# Reshaping a helical minibinder against a bacterial PRD domain

The target is a PRD domain-containing protein from Enterobacterales. PRD domains are best known as parts of bacterial regulators controlled by phosphorylation.

Target sequence: MAFIRTLLEGRNITPNAVQEQMLTSHVRAMAHRSLTGEPLPEVEESLFEEISADSLEMAKAVVEQFGNLPVEEAWLLSVHFEVAKDNL

The binder is a 90-residue, mostly helical minibinder.

Starting design: SKKKKKKIKKIIKRTLIIVKQIAKDLKSEAKEKNDPDLVKEVEAEIKIIEKEIEEIEEELEEEDGDISTIITKLATLLDKLLKLIKLVQN

The predicted pose of the binder on its target:
Amino acid sequence: MAFIRTLLEGRNITPNAVQEQMLTSHVRAMAHRSLTGEPLPEVEESLFEEISADSLEMAKAVVEQFGNLPVEEAWLLSVHFEVAKDNL
Amino acid sequence: SKKKKKKIKKIIKRTLIIVKQIAKDLKSEAKEKNDPDLVKEVEAEIKIIEKEIEEIEEELEEEDGDISTIITKLATLLDKLLKLIKLVQN
């Protein structure tokens, strides 16, 4: 979480309390999949087609920290960052 | 305005993607805890959440849908999800 917070602060993104709890829960599940090798269910790429490049790049940087997670993890994580950008 | 309504609908759709994935992960985590009563409670709550997601998705497809009503339903759904997160992960 500290690494994610640093990235969000660098881009002036502030999740609200609900978004923060959902993000924390999701990142915990990512860590679990990394440790256990549990597969990520199939995701539909078209759901992510309008995600901004900066949200996706942040998510890729986070996913790379785990070293063993597929790119689809970055797609899902990027949605958290994208929604947080539109707070207000 | 139509432009603002479109943006809000997109945010809601993305939030539902987040909710669906968290619900899947909570179900898996509950099953690993070897607590059949917890699993039963979690699965029942997830079924309710999934039905609420479908209702919101149907309303989002309506051109003249009431955004205020959809936001209220989403807030209720998020409250249920947060309580479920605490039940499973705490």

Both the structures and the outcomes below are computed, not measured, so whether any of these designs really binds is unknown.

The starting design lies on the target mainly through its helix 1, with helix 3 alongside. Down the middle of helix 1, binder residues I17, I18 and I22 meet target residues L47, F48, M22, V79 and H80. Helix 3 adds L78, L81, L82 and I85, which cover target V18, Q21, M22 and S25. Charged binder residues surround this greasy center: K7 pairs with target D86, K10 with E50, R14 with E82, D25 with R33, and E29 with R28. Each design below is compared with the parent, meaning the best design so far.

## 1. K to R at position 10, Q to L at position 89

This design combines a substitution on helix 1 with one on helix 3. Predicted affinity is essentially unchanged, and the parent stays. R10 keeps the salt bridge that K10 makes with target E50. At position 89, glutamine hydrogen-bonds to target S25 and touches S25 and R28; leucine keeps only the contact with R28. The lost polar contact seems to matter little here, though the pair doesn't separate the two effects.

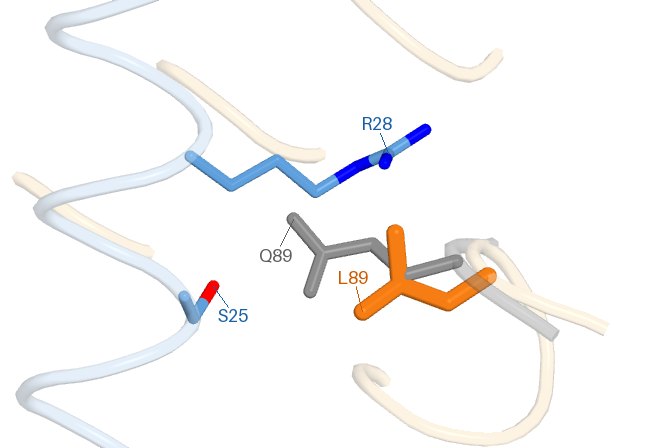
Q to L at position 89 beside target S25 and R28, with the old side chain in gray, the new one in orange and the target's residues in blue. In every panel, a dashed line is a polar contact in that particular model; a bond that most other predictions lack is treated as absent in the text.

## 2. E to T at position 32, I to Y at position 85

One substitution is on helix 1, the other on helix 3. The modelled interface deteriorates, so the parent is kept. E32 hydrogen-bonds to target H32 but also sits near the like-charged target E38. Threonine, shorter and uncharged, makes little contact with H32. Y85 still packs against target S25, as I85 does, but contacts by binder residues R14, L81 and Q89 are lost elsewhere. Which substitution costs more can't be told.

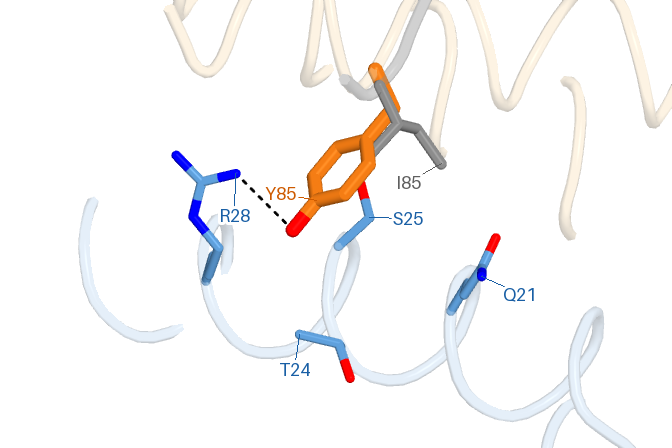
I to Y at position 85, with target Q21, T24, S25 and R28.

## 3. L to Y at position 26, E to D at position 29

Both substitutions are on helix 1. Together they are strongly disfavored by the calculation, and the parent remains. In the parent, L26 only grazes target S25, while E29 forms a salt bridge with target R28. Aspartate keeps the negative charge but is shorter, which may weaken its reach to R28. The new design's placement on the target is too uncertain for its contacts to be read, so neither substitution can be singled out.

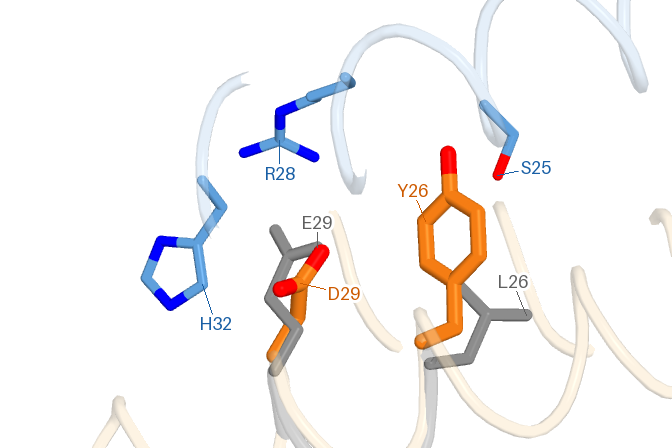
L to Y at position 26 and E to D at position 29, laid onto the earlier design's pose near target S25, R28 and H32.

## 4. I to H at position 11, D to Q at position 25

These two helix 1 positions lie at different parts of the interface. The design is predicted to bind far more weakly, and the parent stays. I11 packs against target D86; D25 touches target A29 and forms a salt bridge with R33. Glutamine has no charge with which to keep that salt bridge, a plausible part of the loss. No reliable placement is predicted, however, and the effect of histidine at 11 remains unresolved.

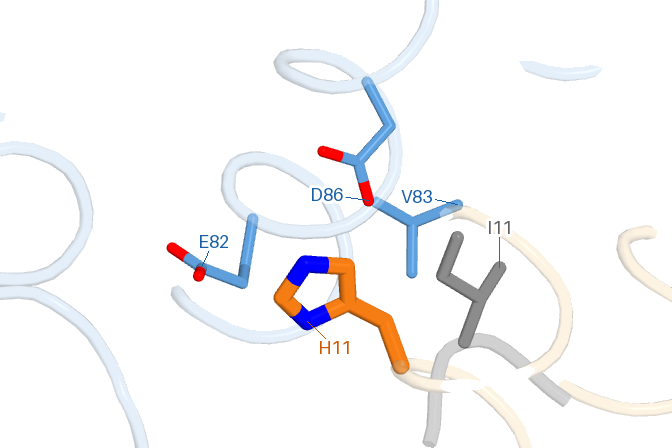
I to H at position 11, near target E82, V83 and D86.

## 5. K to R at position 7

This single substitution is near the start of helix 1. It is expected to reduce affinity severely, so it isn't carried forward. K7 forms a salt bridge with target D86. Arginine is also positively charged, so charge alone doesn't explain the drop. The model no longer places the binder with confidence, leaving no dependable contacts to account for the result.

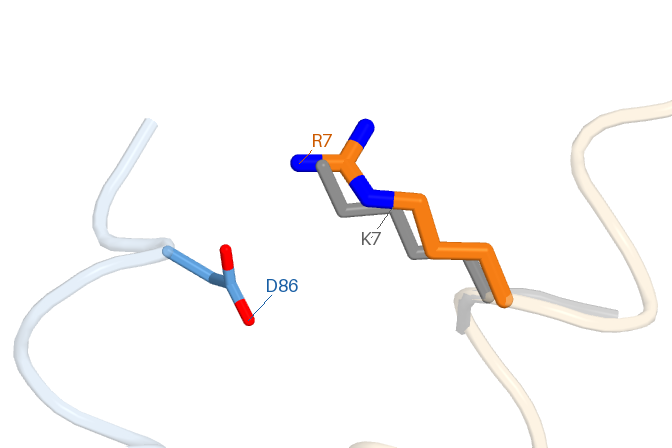
K to R at position 7, laid onto the earlier design's pose beside target D86.

## 6. Q to F at position 21

Here a polar helix 1 residue becomes a large aromatic one. The calculation sees almost no difference, and the parent keeps its place. Q21 packs against target L76; F21 keeps that contact and adds target V43. The extra greasy contact evidently brings no clear predicted gain, perhaps because phenylalanine gives up glutamine's polarity in exchange.

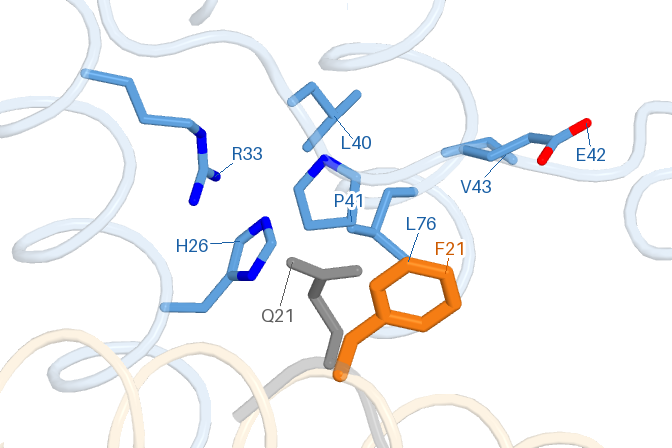
Q to F at position 21, with target H26, R33, L40, P41, E42, V43 and L76.

## 7. K to R at position 7, I to T at position 11

The position 7 substitution returns, now joined by a change one helical turn along. This time the modelled interface improves, and the design becomes the new parent. R7 only lightly touches target D86, without the salt bridge K7 made. T11 hydrogen-bonds to D86 and packs against target V83 and L88, while binder I18 gains contact with V83. Since R7 alone fared very badly, the improvement appears to depend on T11, whose small polar side chain suits an acidic neighbor beside greasy ones.

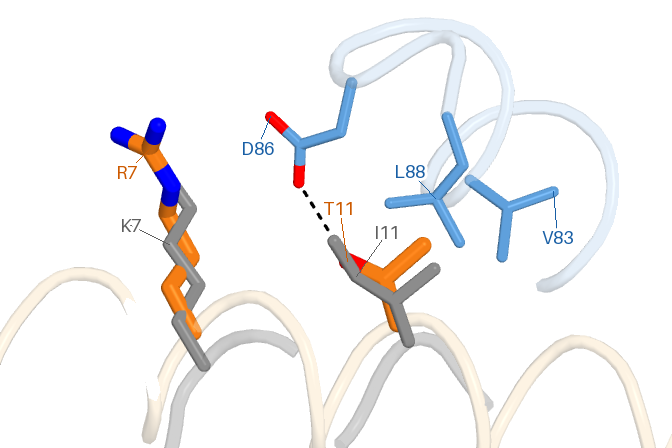
I to T at position 11 and K to R at position 7, around target V83, D86 and L88.

## 8. T to L at position 11, L to Y at position 82

This design changes the new threonine on helix 1 and a leucine on helix 3. It is predicted to bind much more weakly, and the parent stands. L11 still packs against target V83 and L88, and now D86, but can't keep threonine's hydrogen bond to D86. Y82 keeps contact with target Q21 while losing V18. Both changes may contribute; the pair can't apportion the loss.

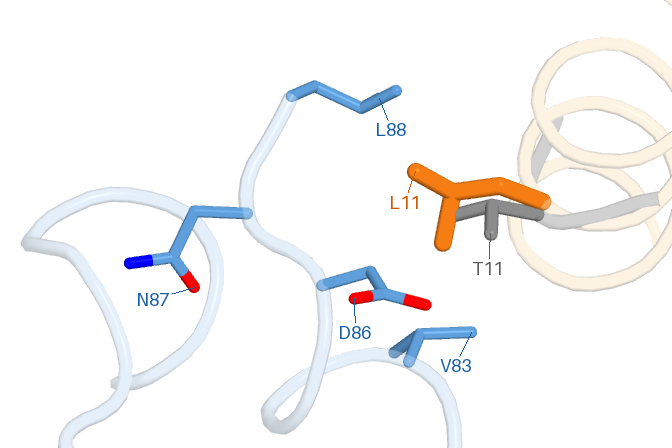
T to L at position 11, near target V83, D86, N87 and L88.

## 9. R to L at position 14, Q to N at position 89

A charged helix 1 residue becomes greasy, and a helix 3 side chain gets shorter. The pair is favored by the calculation and becomes the new parent. R14 forms a salt bridge with target E82 and hydrogen-bonds to the backbone of E50. L14 gives up both but still packs against target I51, V79, E82 and V83. Binder K10 now pairs with E82 and hydrogen-bonds to E50's backbone, which may make up for the missing arginine. N89 hydrogen-bonds to target R28 but loses S25. The two substitutions' shares remain unknown.

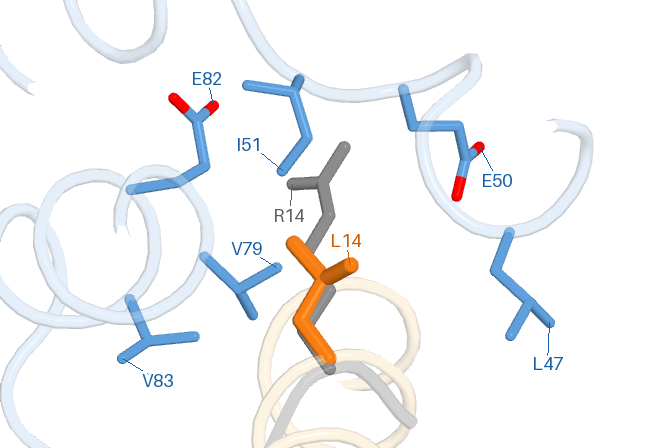
R to L at position 14, among target L47, E50, I51, V79, E82 and V83.

## 10. S to A at position 28

This helix 1 substitution removes a hydroxyl group. Affinity is expected to stay about level, so the parent is unchanged. S28 hydrogen-bonds to target E38; A28 cannot, and hardly meets it. That single hydrogen bond therefore seems to contribute little in the prediction.

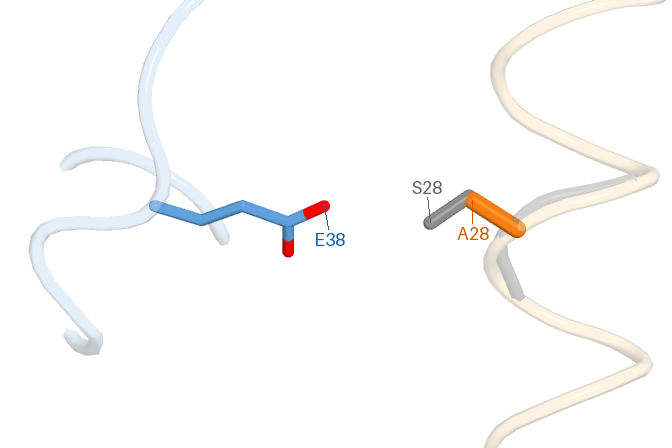
S to A at position 28, beside target E38.

## 11. R to Y at position 7, L to Q at position 26

Both substitutions are on helix 1. The design is expected to reduce affinity, and the parent is retained. In this parent, R7 forms a salt bridge with target D86. Tyrosine has no positive charge and only brushes D86. Q26 gains a hydrogen bond to target S25, where L26 made slight contact. That gain doesn't offset the overall loss, which may come from the missing charge pair, though the substitutions weren't separated.

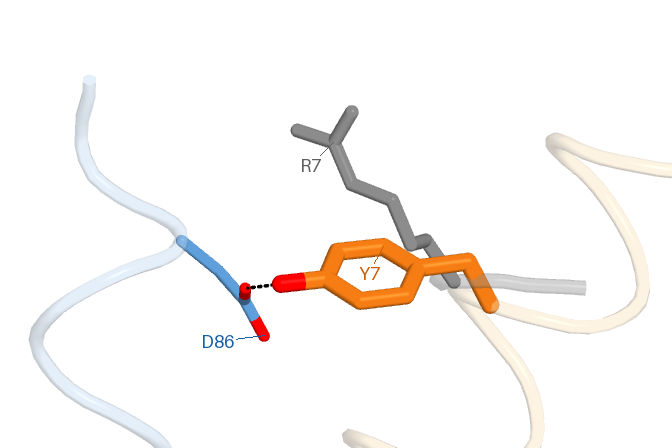
R to Y at position 7, beside target D86.

## 12. L to I at position 14, L to M at position 81

These changes swap one greasy residue for another, on helix 1 and helix 3. The modelled interface deteriorates, so the parent carries on. I14 keeps target V79, E82 and V83 but loses I51. M81 no longer holds a steady contact with target M22. Binder I17 and I85 gain contacts, while I18 loses V83. Similar greasiness evidently isn't enough; side-chain shape may matter at one or both positions.

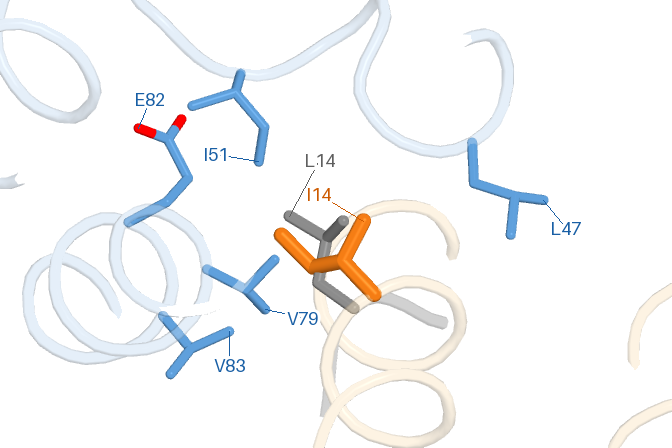
L to I at position 14, near target L47, I51, V79, E82 and V83.

## 13. D to W at position 25, E to D at position 32

Two acidic positions on helix 1 change together. The result is strongly disfavored by the calculation, and the parent stays. D25 packs against target A29 and forms a salt bridge with R33; W25 keeps only A29. D32 retains the negative charge of E32 but barely reaches target H32, losing the hydrogen bond. Tryptophan's missing charge is a likely contributor, but this pair alone can't prove it.

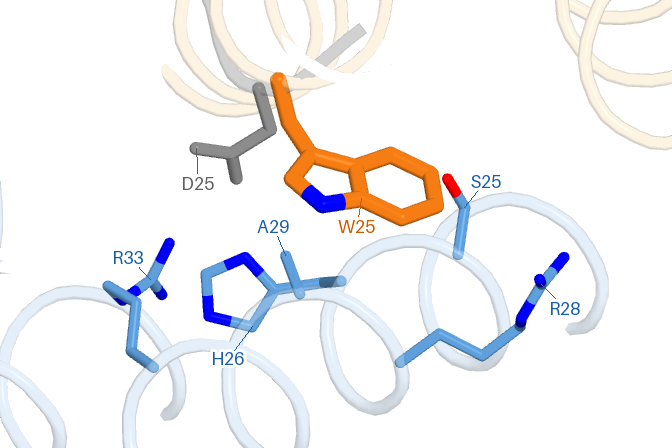
D to W at position 25, with target S25, H26, R28, A29 and R33.

## 14. D to F at position 25

Now position 25 changes alone. Predicted affinity falls sharply, and the parent is kept. F25 packs against target R28, A29 and H32, more neighbors than D25 touches, yet the salt bridge with target R33 is gone. The likeliest reading is that additional aromatic contact doesn't replace the negative charge facing R33.

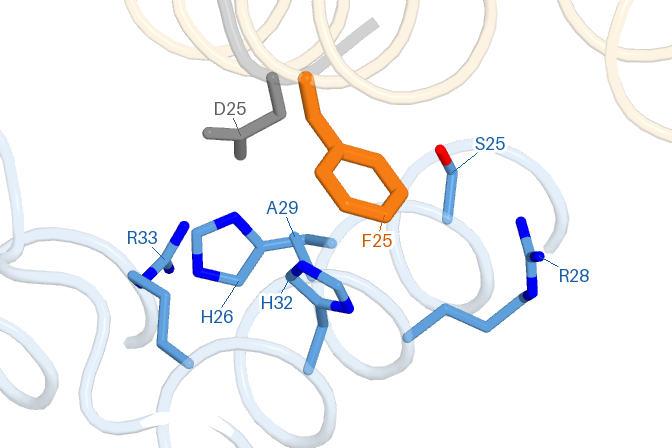
D to F at position 25, with target S25, H26, R28, A29, H32 and R33.

## 15. E to R at position 32

This single helix 1 substitution reverses a charge. The design is predicted to bind more tightly and becomes the new parent. E32 hydrogen-bonds to target H32 while sitting close to the like-charged E38. R32 keeps the hydrogen bond, packs against H32 and forms a salt bridge with E38. Turning a repulsion into an attraction probably explains the gain.

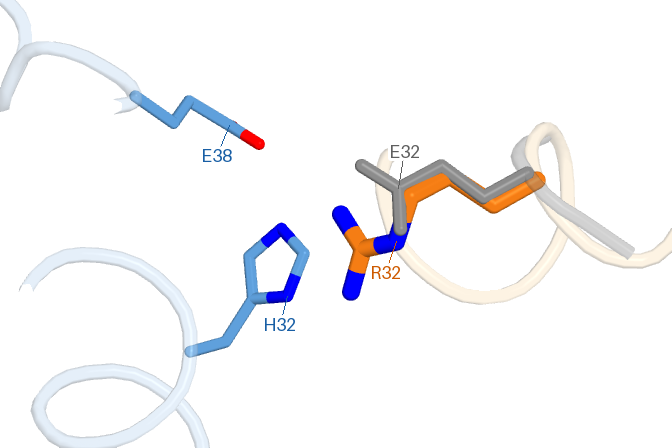
E to R at position 32, beside target H32 and E38.

## 16. D to Y at position 25

Tyrosine brings both an aromatic ring and a hydroxyl group to position 25. Even so, the calculation predicts much weaker binding, and the parent remains. Y25 still packs against target A29 but loses the salt bridge with R33. Nearby, binder E29 loses its salt bridge with target R28, and R32 its hydrogen bond to target H32. As with phenylalanine, the absent negative charge probably matters.

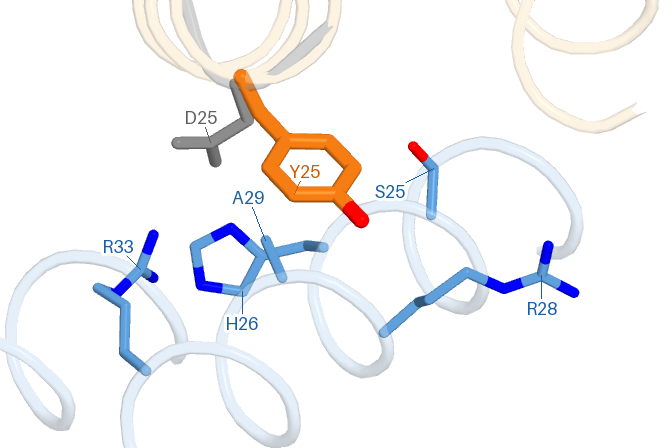
D to Y at position 25, with target S25, H26, R28, A29 and R33.

## 17. T to V at position 11, R to Y at position 32

Both helix 1 substitutions replace side chains brought in earlier. The pair is disfavored by the calculation, so the parent stays in place. V11 packs against target V83, D86 and L88 but loses threonine's hydrogen bond to D86. Y32 still packs against target H32, without the hydrogen bond or the salt bridge with E38. Lost polar and charged contacts are a reasonable explanation, but the shares can't be divided.

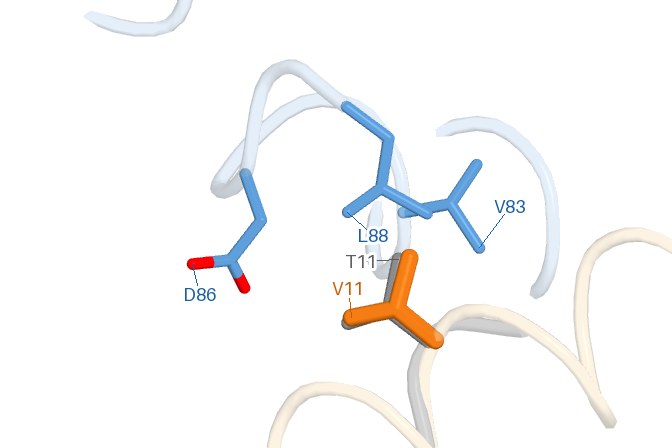
T to V at position 11, near target V83, D86 and L88.

## The best design

The best design is the one from section 15. It differs from the start by R7, T11, L14, R32 and N89, and its predicted improvement over the start is large.

Final design: SKKKKKRIKKTIKLTLIIVKQIAKDLKSEAKRKNDPDLVKEVEAEIKIIEKEIEEIEEELEEEDGDISTIITKLATLLDKLLKLIKLVNN

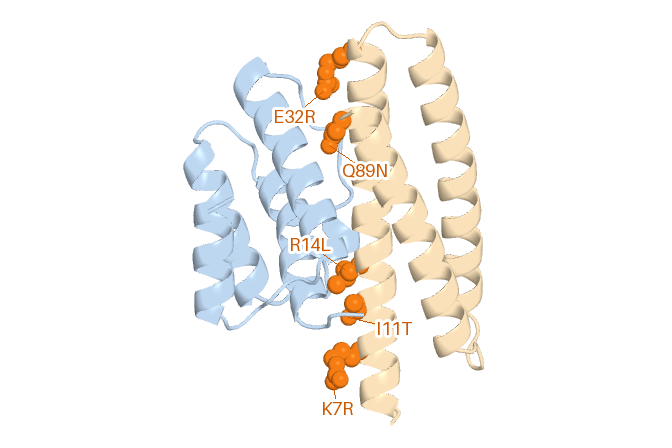
The whole final complex, with the target in pale blue, the binder in pale orange and the side chains that differ from the start as orange spheres.

## What this target wants from a binder

The predictions favor a greasy stripe with well-placed charges around it. Binder I17, I18 and I22 on helix 1, with L78, L81, L82 and I85 on helix 3, form the stripe over target V18, M22, L47, V79 and H80. Most of these were never changed alone, so keeping them is a cautious choice. Leucine at 14 suits the greasy ground near I51, V79 and V83, provided K10 remains to pair with target E82; its own benefit was never separated from that of N89.

The clearest charge lesson is at position 25. Keep aspartate there, facing target R33: phenylalanine and tyrosine each fail badly alone in the predictions, and glutamine and tryptophan do so in pairs. At position 32, arginine suits target H32 and E38. Threonine, aspartate and tyrosine there all appear in disfavored pairs, so their own effects are less certain.

Near target D86, the favored combination is arginine at 7 with threonine at 11. Arginine at 7 without threonine is strongly disfavored, and leucine or valine at 11 appears only in poorer pairs. E29, opposite target R28, is worth keeping, though its one substitution was also paired.

Positions 21 and 28 look tolerant, each having taken a substitution with little predicted change. Avoid trading a charge pair for aromatic bulk, and avoid assuming that more contacts mean tighter predicted binding.